User: The target is phosphoribosylanthranilate isomerase from Bacteroidota: MLKTKVKASSITNLTDARYFAAMGVEWLGFNLNSKEADVISTENFKEIEEWVEGVQIVAEYGDESWEKIREGVEEVVPNVVQLGGNYGVDEMLELPASVGVIKEIVIDQSSQPRDLLETMEEMEGHVQAYVLNFSANQINWQNLEQGKPFSVKDLTSMADQFPILIEMDLDVPQLEKCLQLEQLEGITVKGGEEEKTGFKSFDELDDFFDALMP

The starting nanobody, numbered sequentially along its chain, is: QVQLVESGGSLVQPGGSLRLSCAASGRTSLIKTMGWFRQAPGKEREFVAAINLSDGSTNYADSAKGRFTLSRDNTKNTVYLQMNSLKPDDTAVYYCAASRSREIPVNANLYNYWGQGTQVTVSS

Here is the predicted structure of the unmutated complex.
């Protein structure tokens, strides 16, 4: 069992899915964006569901239109769908009752804890977890230590109230600081090619996961 | 983070009663709702009942109303399910679950922490 819950995100192939499943992640997020060449087919998705147990399968469509997302979710029926930017409770209510929701909130320099808390409170009762995505705007751990756009203390205060996963490029020392924050529900790790993960090899991922082992 | 341990499951005759308990440990300040699901063989896990740990409000599935009562120990992070007038259809593994949501969820996907389950068997 890992020291914290981990969501592997943006997975596009079975090799990466097997790696993260073997590491004991809680969520496997699959790229189902039809616009990408490496999209996981419905057949491969079904095979993965049969292969993995005790892991929540997450469908990720990026910011595709709501119609495409709803159709994909109805076809695939994942354990969880991750919903981005423009989608809220009204959209969530259209989904099958069996499908959970992870809400992604992209953090930028204008993001304020008060506004984030209001957003999470509006969705309370409809969302399994919130991904605060710092990496999309290159916000790193040092930025939070400097209070930009808000502090580590602000993050832990929000995480005391809502189940928060952080998506951030972390090296091992930063991961270890992050693991001291017991309020966090977990972290994310990007799957896919080197440019998306920030890791040059499975050896670097192995080192990262070694820090997550008890 | 949060660990849930159930106890109290056993074999009882139809019409009997059982009291299940669930103790939460670890970072318990993170949880807002605690409750019970059950899973009979060959069936999906279904909501039974849950309680908001702050205000004590409860929600019961239709199959539980009038027969099952939730309660909590204010000094401990423990909830109880008193089950009366048990029927063979109540036979299942009963799971304690906890959610970080203040609104009592009925969907299992909204529960963040789960116990290992305790078997309840109602049989003549």
């Amino acid at each position: 069992m890992l020291k914290t819950k981990v969501k592997a995100s943006s997975i596009t192939n079975l090799t990466d899915a097997r790696y993260f499943a073997a590491m004991g992640v809680e969520w496997l997020g699959f790229n189902l964006n039809s616009k990408e060449a490496d999209v996981i087919s419905t057949e491969n998705f079904k095979e993965i569901e049969e292969w993995v147990e005790g892991v929540q399968i997450v469908a990720e469509y990026g910011d595709e239109s709501w119609e495409k997302i709803r159709e994909g979710v109805e076809e695939v029926v994942p354990n969880v769908v991750q919903l981005g930017g423009n989608y809220g409770v009204d959209e969530m209510l259209e989904l099958p009752a069996s499908v959970g929701v992870i809400k992604e909130i992209v953090i930028d320099q204008s993001s304020q804890p008060r506004d984030l808390l209001e957003t999470m409170e509006e969705m309370e009762g409809h969302v399994q977890a919130y991904v605060l995505n710092f990496s999309a705007n290159q916000i790193n751990w040092q930025n939070l230590e400097q209070g930009k756009p808000f502090s580590v203390k602000d993050l832990t205060s929000m995480a005391d109230q809502f189940p928060i996963l952080i998506e951030m490029d972390l090296d091992v020392p930063q991961l270890e600081k992050c693991l001291q924050l017991e309020q966090l529900e977990g972290i994310t790790v990007k799957g896919g090619e080197e440019e998306k993960t920030g890791f040059k090899s499975f050896d670097e991922l192995d080192d990262f996961f070694d820090a997550l082992m008890p | 983070q949060v660990q849930l341990v159930e106890s109290g499951g056993s074999l009882v005759q139809p019409g009997g009663s059982l009291r299940l308990s669930c103790a939460a440990s670890g970072r318990t300040s993170l949880i807002k709702t605690m409750g019970w699901f059950r899973q009979a063989p060959g069936k999906e896990r279904e909501f039974v009942a849950a309680i908001n740990l702050s205000d004590g409000s409860t929600n019961y599935a239709d199959s539980a109303k009038g027969r099952f009562t939730l309660s909590r120990d204010n000094t401990k992070n423990t909830v109880y399910l008193q089950m009366n007038s048990l029927k063979p259809d109540d036979t299942a593994v009963y799971y304690c679950a906890a959610s970080r949501s203040r609104e009592i969820p009925v969907n299992a996907n909204l529960y963040n922490y789960w116990g290992q389950g305790t078997q309840v068997t109602v049989s003549s």

Every structure and binding outcome here is computed rather than measured. What does E103R/A108D/Y111Q do to the nanobody?

Reply: It is predicted to weaken binding. In CDR3, Glu103 only grazes target Glu124 and Gly125, while Ala108 and Tyr111 make no lasting contact. The mutant cannot be placed reliably, and those sparse contacts don't explain the loss.

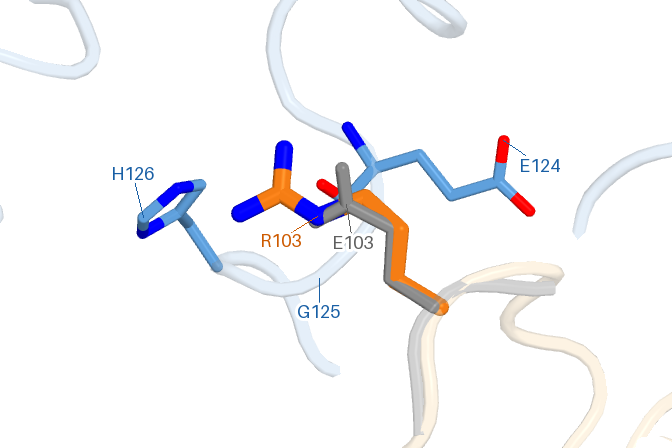
E103R overlaid on the parent pose near target Glu124, Gly125 and His126, with the old side chain gray, the new one orange and target residues blue. The close-ups each come from a single predicted structure, whose polar contacts are dashed; the description keeps to bonds found in a majority of the models.

User: What about R100I?

Reply: Predicted affinity is much lower. Arg100 in CDR3 hydrogen-bonds to the target backbone at Ala159, Phe162 and Gln183, rests against Pro163 and forms a salt bridge with Glu185. Isoleucine's side chain has neither charge nor hydrogen-bond donors, which probably explains why no convincing complex emerges.

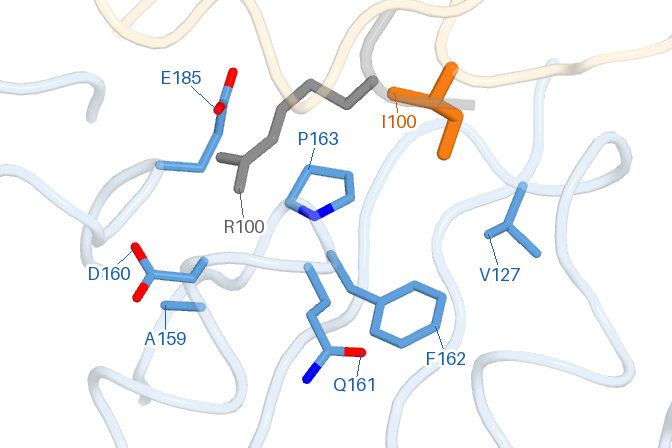
R100I among target Ala159, Phe162, Pro163 and Glu185.

User: And Y113L?

Reply: This mutant is a poorer predicted binder. Tyr113, at the end of CDR3, hydrogen-bonds to target Glu185. Leucine's placement is uncertain, but it has no hydroxyl to offer that carboxylate, a plausible reason for the decline.

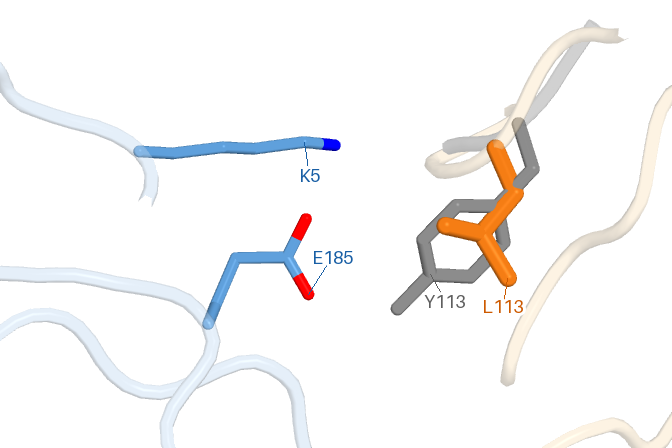
Y113L beside target Lys5 and Glu185.

User: How does A108P fare?

Reply: Predicted affinity is essentially unchanged, so the parent sequence stays. Neither alanine nor proline at this CDR3 position engages the target consistently, and the loop seems to tolerate the more rigid residue.

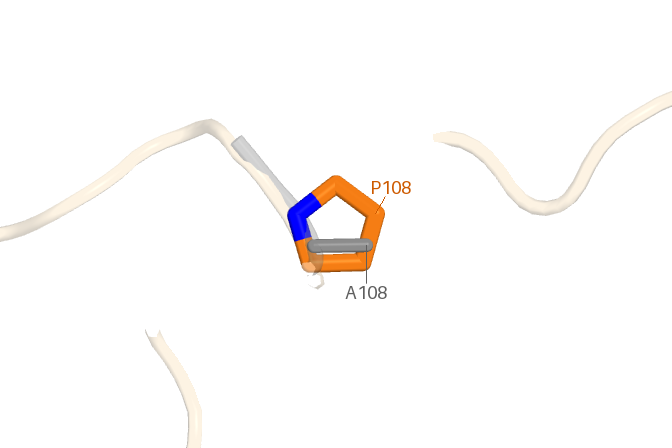
A108P, with no target residue close enough to draw.

User: What happens with R100H/E103S/L110I?

Reply: The modelled interaction gets weaker, with no dependable pose. Histidine is shorter than Arg100 and mostly neutral, so it may fail to pair with target Glu185. Yet the mutant also replaces the peripheral Glu103 and reshapes Leu110, which lies against target Gly125, His126 and Val127, so no single change can be blamed.

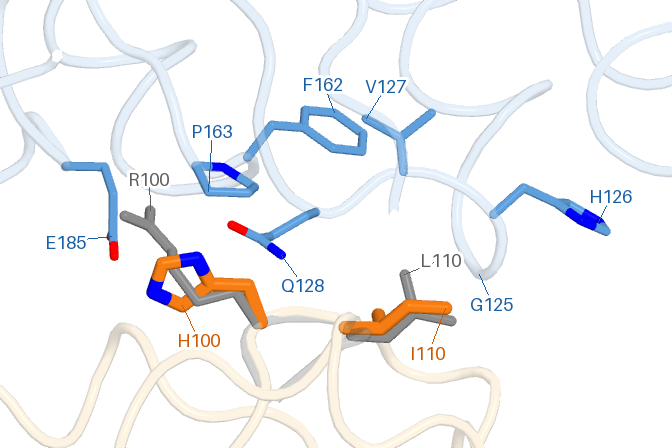
R100H and L110I overlaid on the parent pose, near target His126, Val127, Pro163 and Glu185.

User: And R102V/N109Q/L110K?

Reply: It is predicted to weaken binding greatly. In CDR3, Arg102 forms a salt bridge with target Glu124, while Asn109 touches target Gly100 and hydrogen-bonds with Ser98 and Gln128. The new contacts are unresolved, but losing the salt bridge, lengthening the amide and putting a charge in place of Leu110 could each contribute.

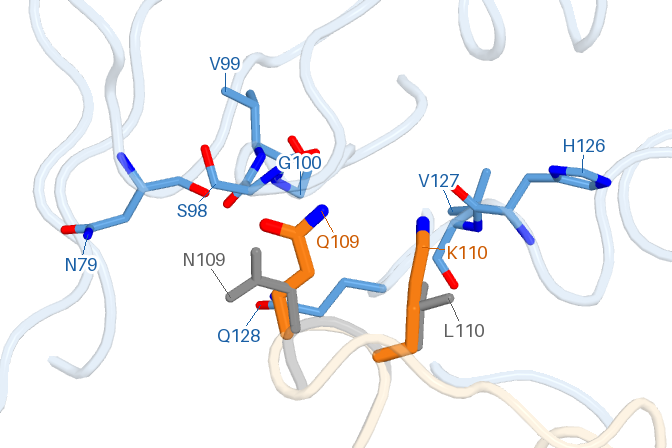
L110K and N109Q overlaid on the parent pose, near target Ser98, Gly100, His126 and Gln128.

User: What does L30G/N107I do?

Reply: Predicted affinity falls sharply. Leu30 in CDR1 leans on target Asp160, and Asn107 in CDR3 hydrogen-bonds to the backbone of target Ala97. Glycine has no side chain to pack and isoleucine no amide, so either change might account for the lack of a settled pose.

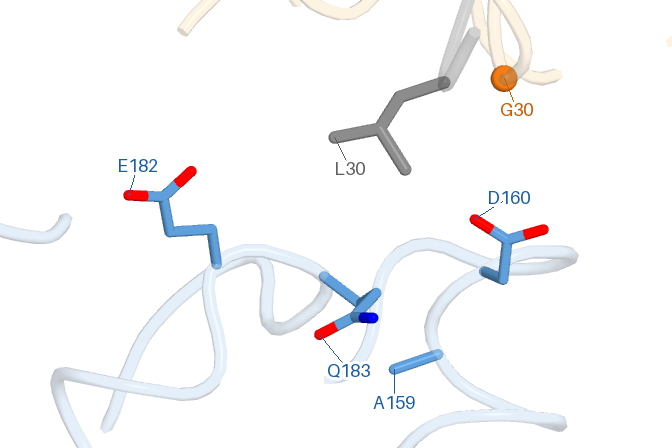
L30G near target Ala159, Asp160, Glu182 and Gln183.

User: How about L110S/Y113D?

Reply: It is a poorer predicted binder, and its position on the target is unclear. Serine probably gives up Leu110's packing along the target's Gly125 to Val127 stretch, while aspartate could repel target Glu185, the hydrogen-bond partner of binder Tyr113.

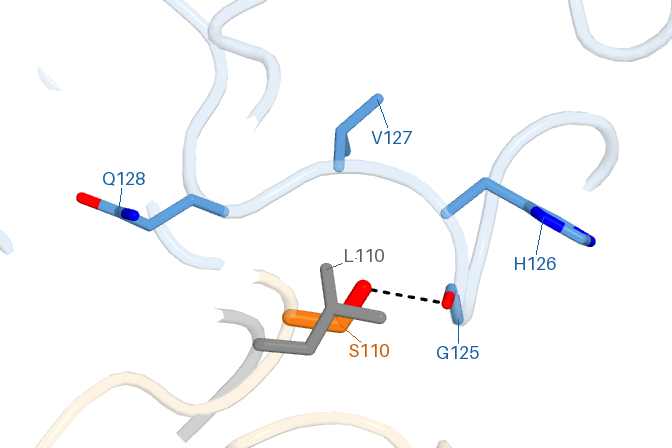
L110S beside target Gly125, His126, Val127 and Gln128.

User: And R100M/L110F/Y113F?

Reply: The modelled interaction gets far weaker, leaving no trustworthy arrangement. Met100 and Phe113 lack the polar groups that engage target Glu185, and Phe110 adds bulk where leucine meets the target loop around His126. Their effects cannot be separated here.

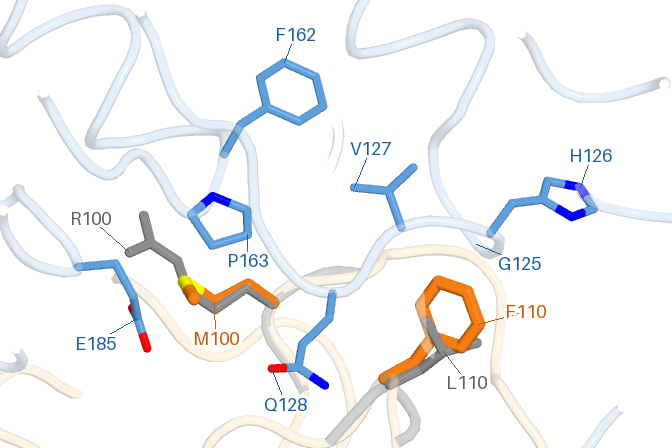
R100M and L110F overlaid on the parent pose, near target His126, Val127, Pro163 and Glu185.

User: What does R100K give?

Reply: A much poorer predicted binder, with no well-defined pose. Lysine keeps the positive charge, so charge alone appears insufficient. Arginine's broad, flat guanidinium group probably matters because it can reach target Glu185 and the nearby backbone carbonyls at once.

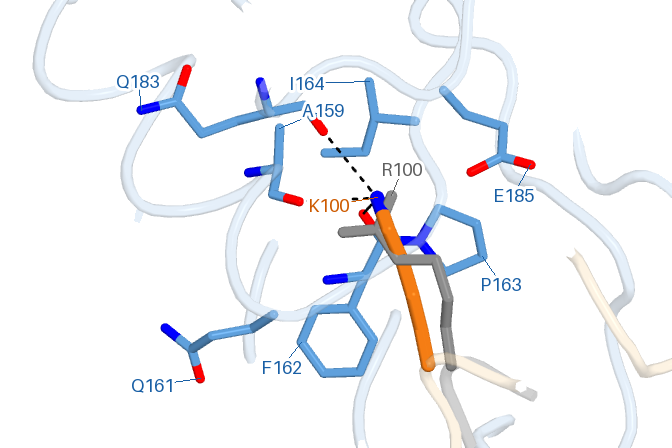
R100K among target Ala159, Phe162, Gln183 and Glu185.

User: What about L30Y?

Reply: It is predicted to weaken binding substantially. Tyrosine cannot be located with confidence, but its large ring may not fit where Leu30 meets target Asp160. Together with the glycine-containing mutant, this suggests a preference for a medium-sized side chain.

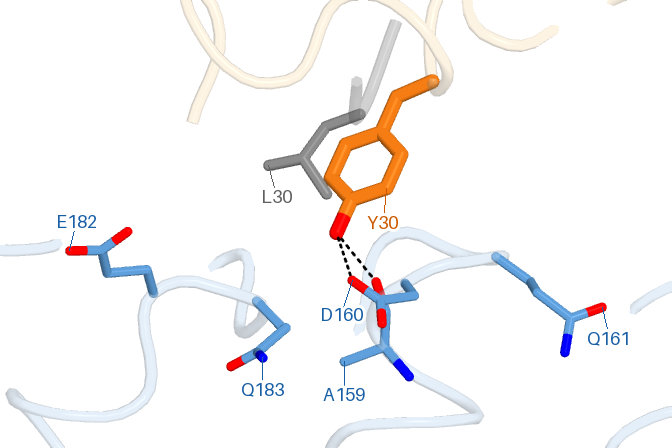
L30Y near target Asp160, Glu182 and Gln183.

User: And S101R?

Reply: Predicted affinity is far lower. Ser101 in CDR3 hydrogen-bonds to the backbone of target Gly125, a close approach for such a short side chain. Arginine may be too large for that space, though there is no reliable pose to confirm it.

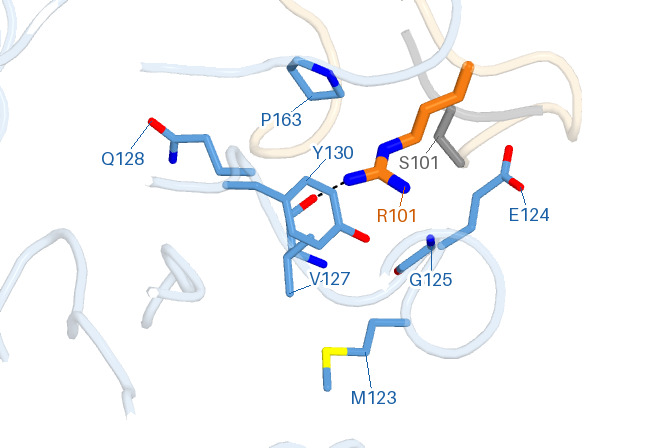
S101R near target Glu124, Gly125, Val127 and Tyr130.

User: What does L110F do alone?

Reply: The modelled interaction becomes much weaker. Leucine's fit against target Gly125, His126 and Val127 gives way to an uncertain placement. Both side chains are hydrophobic, so the likely problem is the size and rigidity of the ring.

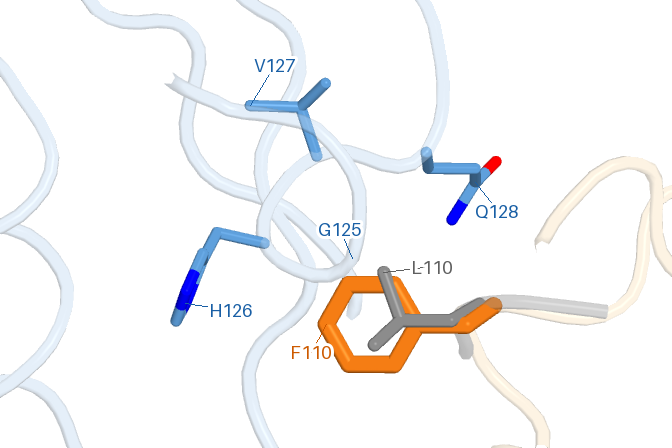
L110F beside target Gly125, His126, Val127 and Gln128.

User: How does R100E/Y113R fare?

Reply: It is a far poorer predicted binder, without a credible pose. Glu100 would bring negative charge toward target Glu185 and the backbone oxygens that arginine engages. Arg113 might in principle pair with that glutamate in tyrosine's place, but it does not rescue the mutant.

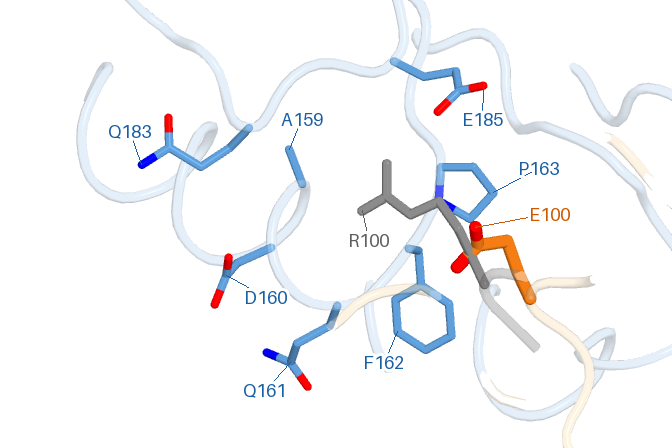
R100E among target Ala159, Phe162, Gln183 and Glu185.

User: What about E103R/N109F?

Reply: It is predicted to strengthen binding greatly, and becomes the parent sequence. Phe109 trades asparagine's contacts with target Ser98 and Gly100 for packing against Gln56, Asn79 and Val80, while its backbone still hydrogen-bonds to target Gln128. Arg103 settles against target Gly125, which glutamate only brushes. Elsewhere, binder Asn107 gains packing with target Ser98 and a hydrogen bond to the Val99 backbone, and binder Tyr113 now also rests against target Glu185.

The ring plausibly covers a surface that asparagine cannot reach, and arginine may suit the neighborhood of acidic target Glu124. Neither change appears alone, so the credit goes to the pair.

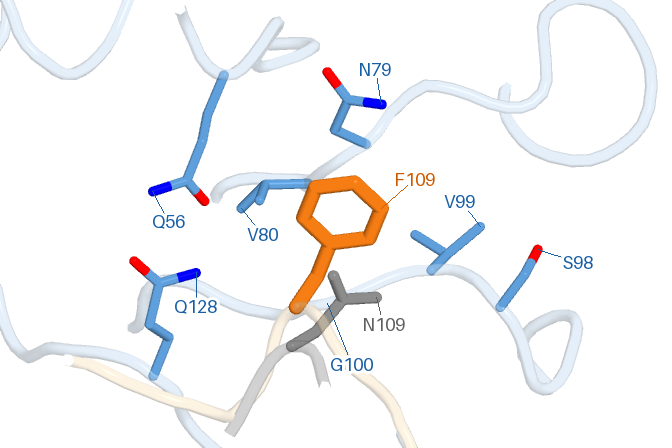
N109F among target Gln56, Asn79, Val80, Ser98 and Gln128.

User: And R103P/N112V?

Reply: Predicted affinity is much lower than for the new parent sequence, and the pose is indeterminate. Asn112 in CDR3 hydrogen-bonds through its backbone to target Lys5 and through its side chain to the backbone of target Gln128. Valine cannot make the latter bond, while proline may distort the loop and lose Arg103's contact with target Gly125.

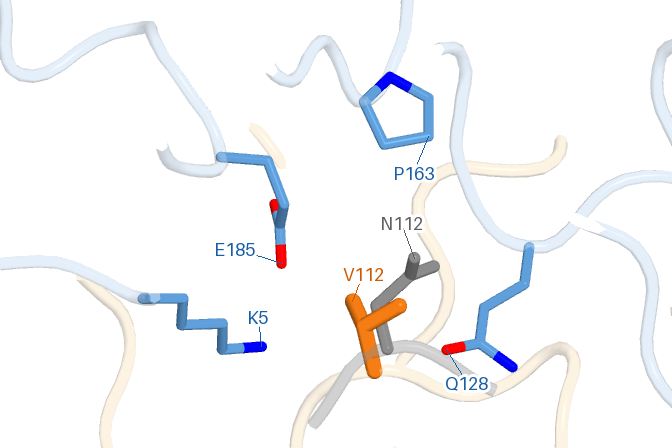
N112V near target Lys5, Gln128, Pro163 and Glu185.

User: What does A108P do in this parent sequence?

Reply: The modelled interaction gets stronger, and the change is carried forward. Like alanine, Pro108 makes no persistent target contact, but binder Arg103 gains hydrogen bonds to target His126 and the Glu124 backbone. Proline may steady a CDR3 shape that pays off only with Arg103 or Phe109 present, which would fit its earlier neutral result.

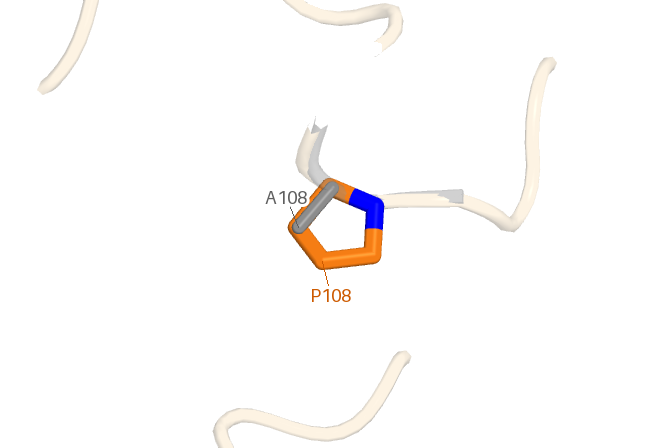
A108P, with no target residue within drawing range.

User: How about S29D/S57T/R103K?

Reply: This mutant is a better predicted binder and becomes the parent sequence. Position 29 in CDR1 and position 57 in CDR2 have no stable target contact before or after. Lys103 only skims target Glu124 and Gly125, giving up arginine's hydrogen bonds. Meanwhile, binder Leu30 gains packing against target Gln183, and Arg100 recovers the bond to that residue's backbone seen in the starting design. These mixed shifts don't clearly explain the gain or single out one change.

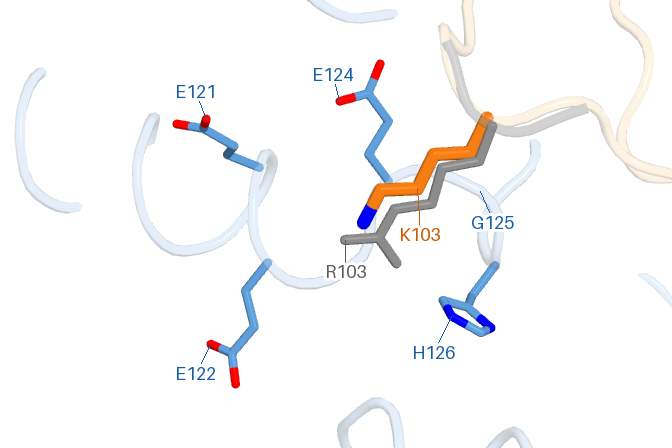
R103K near target Glu124, Gly125 and His126.

User: Which design is best overall, and what does this target want from a binder?

Reply: The best carries S29D/S57T/E103K/A108P/N109F, with a confidently modelled interface and much higher predicted affinity than the start: QVQLVESGGSLVQPGGSLRLSCAASGRTDLIKTMGWFRQAPGKEREFVAAINLSDGTTNYADSAKGRFTLSRDNTKNTVYLQMNSLKPDDTAVYYCAASRSRKIPVNPFLYNYWGQGTQVTVSS

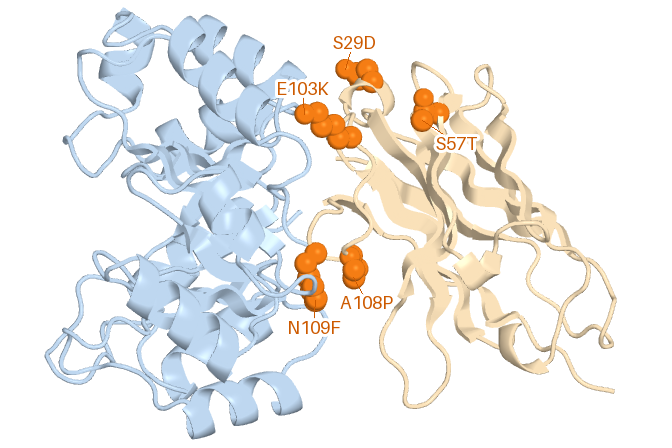
The final complex, with the target pale blue, the binder pale orange and side chains that differ from the start as orange spheres.

The predictions favor an interface carried by CDR3, whose polar side chains meet the target's loop backbones and acidic residues. Arginine at binder position 100 is the clearest preference, since even lysine cannot replace it. Single changes also support a small Ser101 against target Gly125, an aliphatic Leu110 along target His126 to Gln128, Tyr113 hydrogen-bonding to target Glu185, and CDR1's Leu30 against target Asp160. The binder's Arg102 salt bridge and the hydrogen bonds of Asn107 and Asn112 look worth keeping, though that evidence comes from combined changes.

The predicted gains come with an aromatic Phe109 against target Gln56, Asn79 and Val80, together with a basic residue at binder position 103, and then with Pro108 in that setting. Asp29 and Thr57 accompany a further gain, but their own roles are unknown. The predictions disfavor larger side chains at binder positions 30, 101 and 110, and any loss of the polar groups that face target Glu185.